The target is a Rap1a immunity protein domain-containing protein from a Betaproteobacteria bacterium.

Target sequence: MRMVATAVLVLALLPSAPAARSEQARLDKAVDLLQQQSQTGKGEFIAFINAAGSAYSWVNAELGIKDAGQRLFCPPPGKSLTSRDYAHIAVAEYRKSKQAYAQRVEYPLDVLSLALLRGLQDTFPCK

Starting nanobody sequence: EVQLVESGGGLVQPGGSLRLSCAASGFEFWLYNMSWVRQAPGKGLEWVATIYMPPSFHDYVDSVKGRFTISRDNAKKSLYLQMNSLRAEDTAVYYCAKLSPRRGTRYIDYRGQGTLVTVSS

This is the structural model for those sequences.
Amino acid sequence: MRMVATAVLVLALLPSAPAARSEQARLDKAVDLLQQQSQTGKGEFIAFINAAGSAYSWVNAELGIKDAGQRLFCPPPGKSLTSRDYAHIAVAEYRKSKQAYAQRVEYPLDVLSLALLRGLQDTFPCK
Amino acid sequence: EVQLVESGGGLVQPGGSLRLSCAASGFEFWLYNMSWVRQAPGKGLEWVATIYMPPSFHDYVDSVKGRFTISRDNAKKSLYLQMNSLRAEDTAVYYCAKLSPRRGTRYIDYRGQGTLVTVSS
């Protein structure tokens, strides 16, 4: 009947199924582990997200020295973001917008650092 | 479906206190900034307070700073507003609000039915 045309279309539109699904599962698991580690304060994902968050916060502070309008995110003053705050923000961003990260599943840490940056801007908008 | 149910309003004398509660369901509560907004009789909506996803971060309209405290319990999916030293100008219907991401405190996705607070001698 029309079996050949349908099969070709399906195969042409799908990513490499086993590798893509395995990498997506690995990314989802990395996000879950970050959430778990944020509760204990122990593990490589919480250490990574804290280092990335500290770097983003310093970049943000340096951008704002001459012109506060250059800041990328604007938390209320008086408190510093902690490793738990960074983890919370990164996990929340990923889970709200999973499809935005579907083309980057090869490198979970790359996704986590991008999700943190986007999450900081979504959580603490300037103005 | 998203539901926000406010409670704890009532009639109170000036200088009194009330604690408002908001029970949330139908969404992943801990992923969102949450706010209280109010509407006084004959007036538009006024933003009162926001608590951020990291709940140690919060902000208030100047007229309530030092008198009101916003808090959240993510495990109970609940938002709270402790209101102390109440004044007649605090009389309003108070709404619990789920905010849109990235749009700040002005952009409400959902709000509840509201709870009436009347401050009158």

Every structure and binding effect here is inferred by computation rather than observed.

If M53V and P101T were the only differences from the starting binder, would binding remain the same?

Prediction: No, it would increase, and this variant becomes the incumbent. In CDR2, Met53 lies against the target's His88, Ala92 and Thr123, whereas Val53 concentrates on His88, adding a backbone hydrogen bond. CDR3 position 101 makes little contact either way, while the binder's Trp30 and Leu31 now reach target Arg95. The smaller valine may allow closer seating, but neither replacement is tested alone.

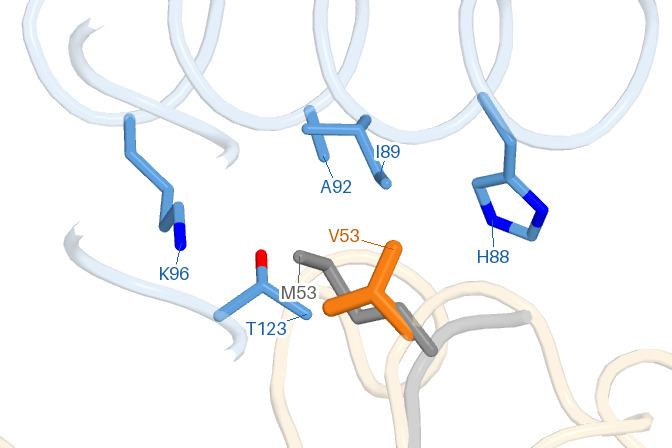
M53V near target His88, Ala92 and Thr123, with the old side chain gray, the new one orange and target residues blue. The close-ups each come from a single predicted structure, whose polar contacts are dashed; the text goes by what most predictions agree on, which may be fewer bonds.

Does the variant with S56F and F57Y gain or lose affinity compared with the incumbent?

Prediction: It loses a great deal. In the incumbent's CDR2, Ser56 touches target Lys79, and Phe57 rests on Lys79, Leu81 and Phe124. The variant cannot be placed reliably, so crowding by the larger side chains is only a guess.

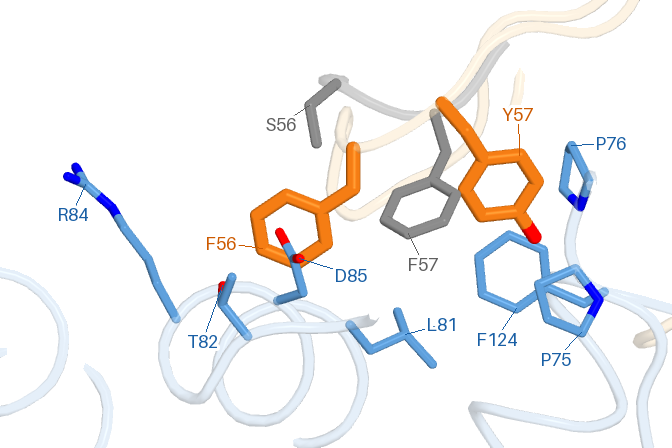
S56F and F57Y overlaid on the earlier pose, near target Leu81, Asp85 and Phe124.

Where does the H58W variant stand relative to the incumbent?

Prediction: Far behind. The binder's His58 only grazes target Pro76, yet tryptophan leaves no dependable binding arrangement. So faint a contact does not explain the loss.

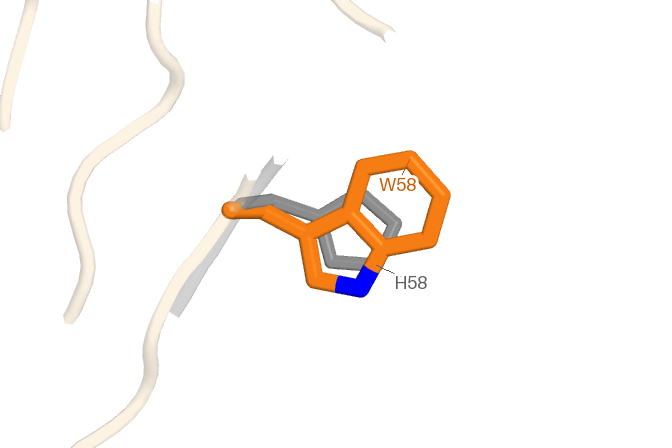
H58W overlaid on the earlier pose, with no target residue close enough to draw.

Would you expect P54G and S56D to help this binder engage the target?

Prediction: No, they should hinder it severely. CDR2's Pro54 nestles against target Asp85, Ile89 and Phe124, with Ser56 beside Lys79; the new contacts are uncertain. Glycine may loosen the loop, and aspartate may repel Asp85.

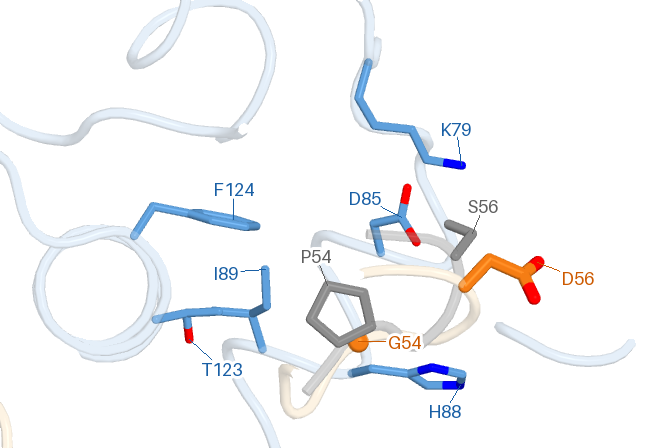
P54G and S56D near target Lys79, Asp85, Ile89 and Phe124.

Should we expect Y52R with S56D to boost binding?

Prediction: No, expect a steep decline. CDR2's Tyr52 lies on target Pro76, Thr123 and Phe124, a largely nonpolar patch that probably suits a ring better than a charge. With no trustworthy structure and Ser56 also replaced, the blame cannot be divided.

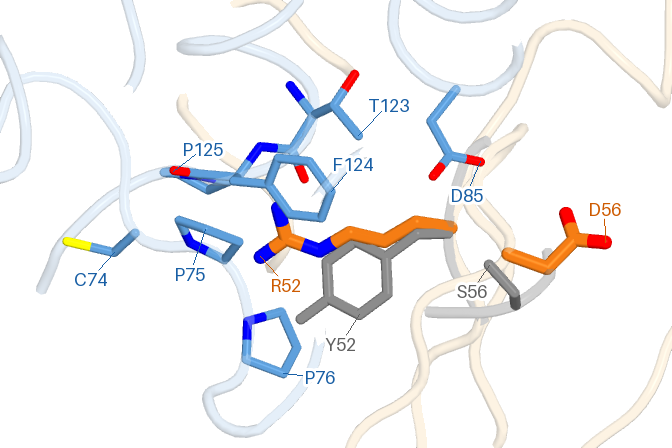
Y52R and S56D overlaid on the earlier pose, near target Pro76, Asp85, Thr123 and Phe124.

If Y32F and R106E were the only differences from the incumbent, would binding stay the same?

Prediction: No, it would fall sharply. CDR1's Tyr32 leans on target Lys96, and CDR3's Arg106 brushes target Pro125. The variant's placement is unresolved, and either the missing hydroxyl or the reversed charge could be responsible.

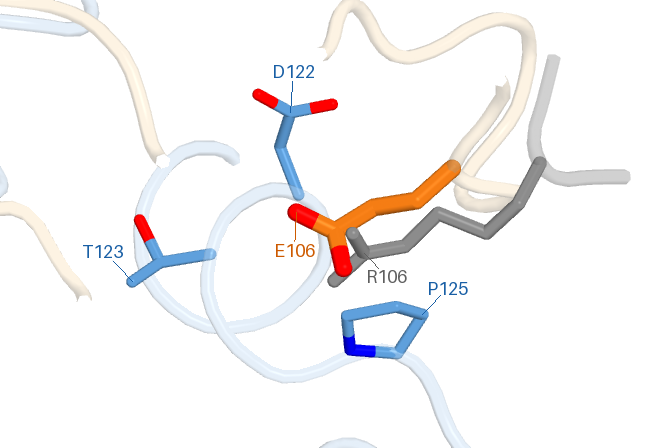
R106E overlaid on the earlier pose, near target Asp122, Thr123 and Pro125.

Does the variant with V53S and T101R gain or lose affinity?

Prediction: It loses heavily. Ser53 keeps the backbone hydrogen bond to target His88 but trades packing for a further hydrogen bond. Unlike the unengaged Thr101, Arg101 forms a salt bridge with target Glu93 and touches Asp122. The binder's Trp30 and Pro54 gain contacts, but CDR1 lets go of target Arg95, and its Tyr32 leaves Lys96. The new polar bonds apparently fail to repay the lost packing.

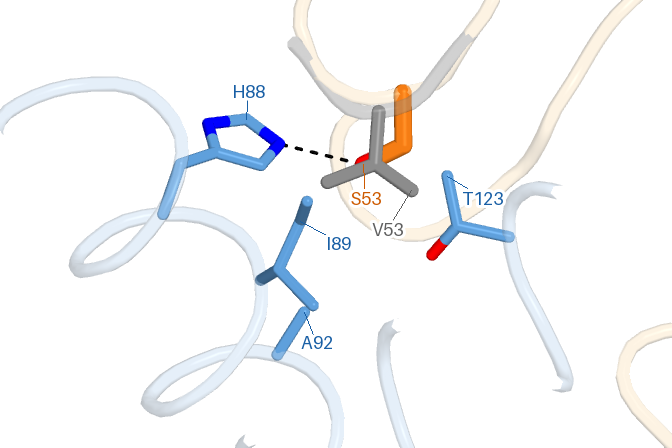
V53S near target His88, Ile89, Ala92 and Thr123.

Where do F57L and R106Y place the binder relative to the incumbent?

Prediction: Far behind. Leu57 retains target Lys79 and Phe124 but misses Leu81, which phenylalanine reaches. Tyr106 settles against target Pro125 and Lys127, where arginine only skims Pro125. Losing the ring at 57 may outweigh that gain, though the effects are not separated.

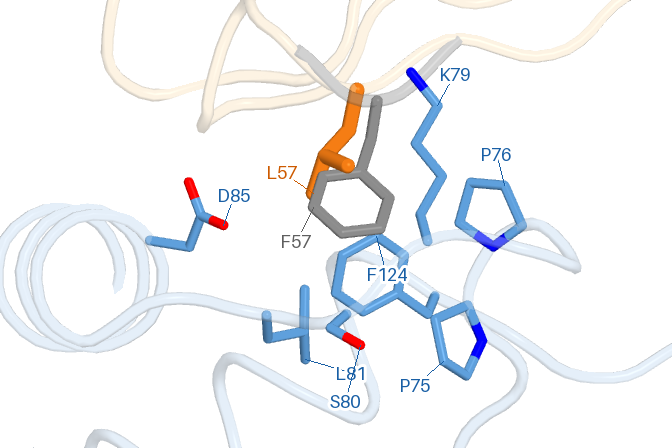
F57L near target Lys79, Leu81 and Phe124.

Would you expect W30E and F57S to help engagement?

Prediction: No, they should hinder it greatly. The binder's Trp30 covers target His88, Val91 and Arg95, while its Phe57 covers the Leu81 and Phe124 patch. Both rings give way to polar groups, and no convincing complex emerges to show which matters more.

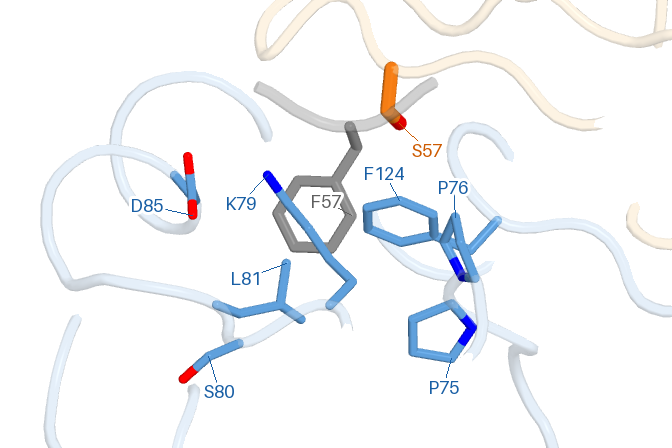
F57S near target Lys79, Leu81 and Phe124.

Should we expect P54V to boost binding?

Prediction: No, expect a decline. Val54 preserves proline's contacts with target Asp85 and Ile89 but drops Phe124. Both side chains are nonpolar, so proline's advantage may lie in how its ring shapes and restrains CDR2.

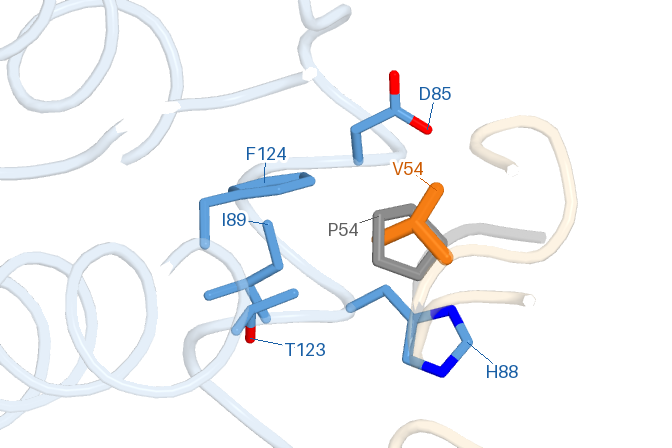
P54V near target Asp85, Ile89 and Phe124.

If W30D were the only difference from the incumbent, would binding remain the same?

Prediction: No, it would increase, and W30D is carried forward. Tryptophan's packing against target His88, Val91 and Arg95 gives way to a glancing touch on His88, so contacts do not explain the gain. A negative charge might suit the neighborhood of target Arg95 and Lys96, though no salt bridge appears.

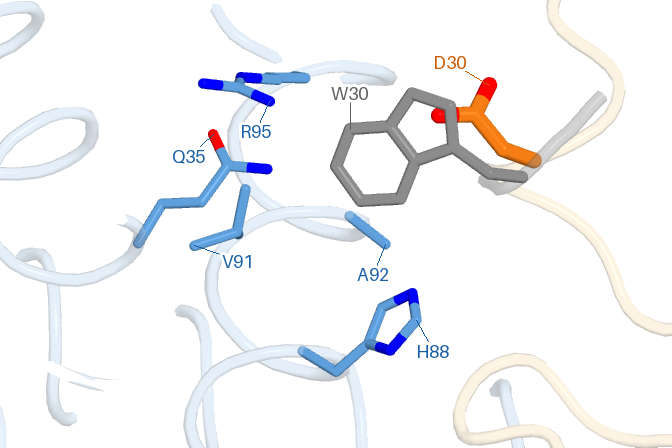
W30D near target His88, Val91 and Arg95.

Does the variant with L31Y and T105K gain or lose affinity?

Prediction: It gains, and both replacements join the incumbent. Like leucine, CDR1's Tyr31 rests on target Ala92, Arg95 and Lys96, with a backbone hydrogen bond to Lys96. CDR3 position 105 has no lasting contact before or after. The broad ring may cover those long target side chains better, but unchanged partners leave the cause open.

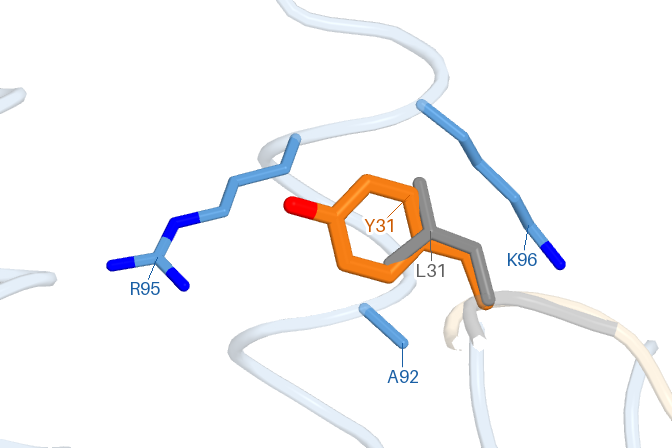
L31Y near target Ala92, Arg95 and Lys96.

Where does the variant with P55E and S56G stand against the incumbent?

Prediction: Far behind. The incumbent's Ser56 now hydrogen-bonds to target Asp85; glycine forfeits that bond and scarcely reaches Lys79. Pro55 grazes target His88, and Glu55 adds only faint contacts with Lys79 and Asp85. The lost bond, a looser loop or repulsion from Asp85 could each contribute.

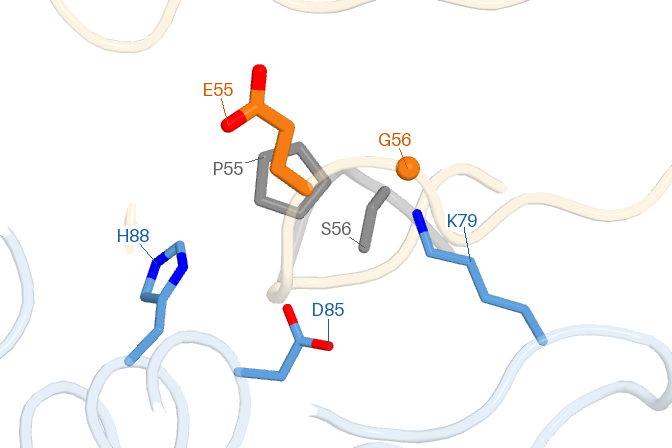
P55E and S56G near target Lys79, Asp85 and His88.

Would you expect P54V together with H58M to help?

Prediction: No, they should hinder engagement. Val54 keeps target Asp85 and Ile89 and adds His88, while Met58, like histidine, hardly meets target Pro76. The binder's Ser56 gains a backbone hydrogen bond to Lys79, and its Phe57 loses Asp85. The result again suggests that proline matters for loop shape.

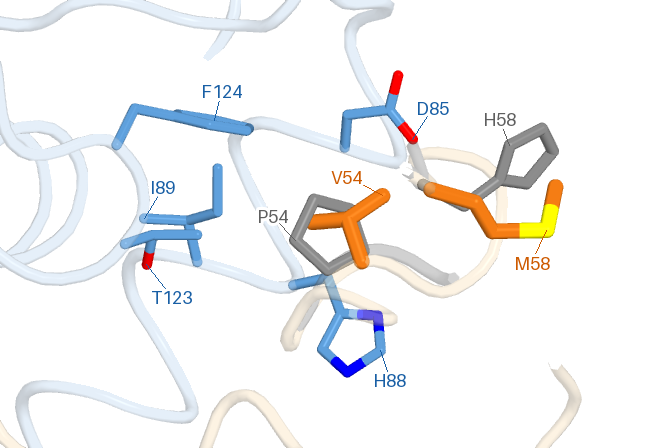
P54V and H58M with target Asp85, His88 and Ile89.

Should we expect S56D and F57T to boost binding?

Prediction: No, expect a large drop. The incumbent's Phe57 spans target Pro76, Lys79, Leu81, Asp85 and Phe124, probably too much surface for threonine. Aspartate also puts a negative charge where Ser56 bonds to Asp85. Both explanations are tentative, since the variant finds no clear seat.

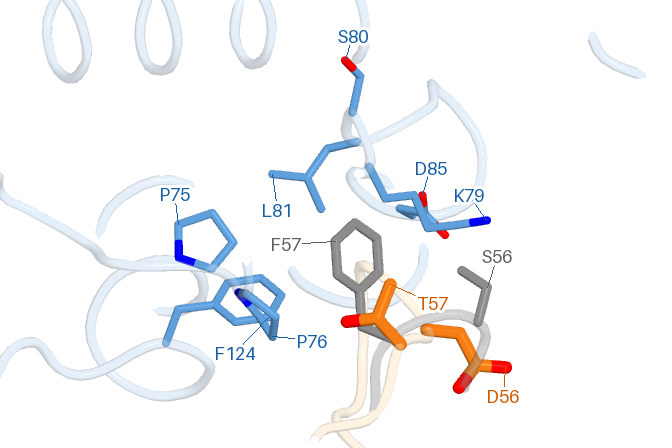
S56D and F57T overlaid on the earlier pose, near target Leu81, Asp85 and Phe124.

If V53N were the only difference, would binding stay the same?

Prediction: No, it would decrease. Asn53 still touches target His88 and hydrogen-bonds to it, but valine's backbone bond to His88 and its packing against Thr123 are gone. This spot seems to prefer a compact nonpolar side chain.

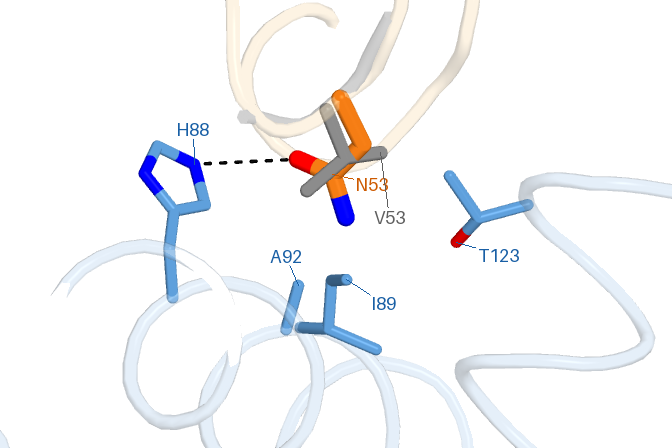
V53N near target His88 and Thr123.

Does the variant with S56E and F57D gain or lose affinity?

Prediction: It loses a great deal. Acids replace both the serine bonded to target Asp85 and the ring lying on target Leu81 and Phe124. Repulsion and lost hydrophobic contact are plausible causes, although the new geometry is too uncertain to confirm them.

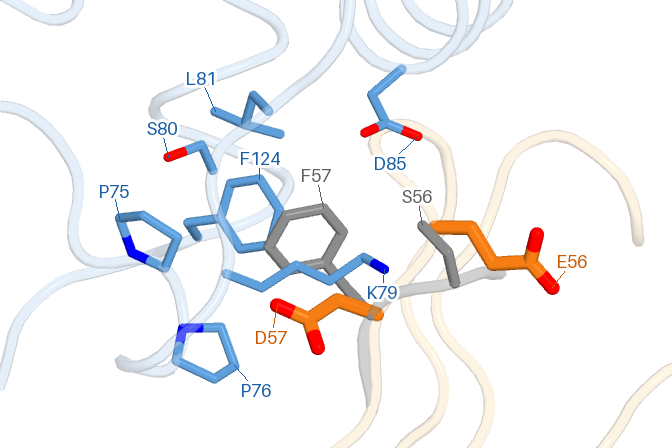
S56E and F57D overlaid on the earlier pose, near target Leu81, Asp85 and Phe124.

The best design overall carries W30D, L31Y, M53V, P101T and T105K. It is predicted to bind far better than the start, with moderate confidence in its modelled interface.

Final sequence: EVQLVESGGGLVQPGGSLRLSCAASGFEFDYYNMSWVRQAPGKGLEWVATIYVPPSFHDYVDSVKGRFTISRDNAKKSLYLQMNSLRAEDTAVYYCAKLSTRRGKRYIDYRGQGTLVTVSS

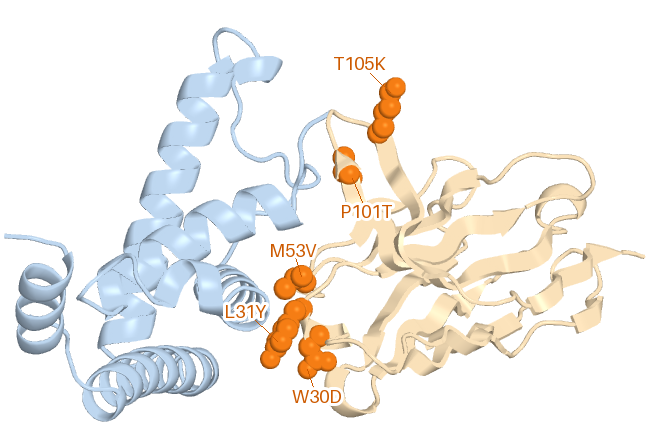
The final complex, with the target pale blue, the binder pale orange and side chains that differ from the start as orange spheres.

What, then, does this target want? The predictions favor an interface carried mainly by the binder's CDR2: aromatic Tyr52 and Phe57 around target Pro76 and Phe124, compact Val53 against His88, rigid Pro54 against Asp85 and Ile89, and small, neutral Ser56 bonded to Asp85. Of these, only positions 53 and 54 are tested alone.

In CDR1, they favor aspartate over tryptophan at 30, with Tyr31 along the target helix at Ala92, Arg95 and Lys96, Tyr32 on Lys96, and Asn33 bonded to the backbone of Thr123. CDR3 contributes little contact beyond Thr101 on target Pro125.

They argue against polar residues at binder position 53, replacing Pro54, tryptophan at 58, and variants that put acids at 55 to 57 or give up Phe57.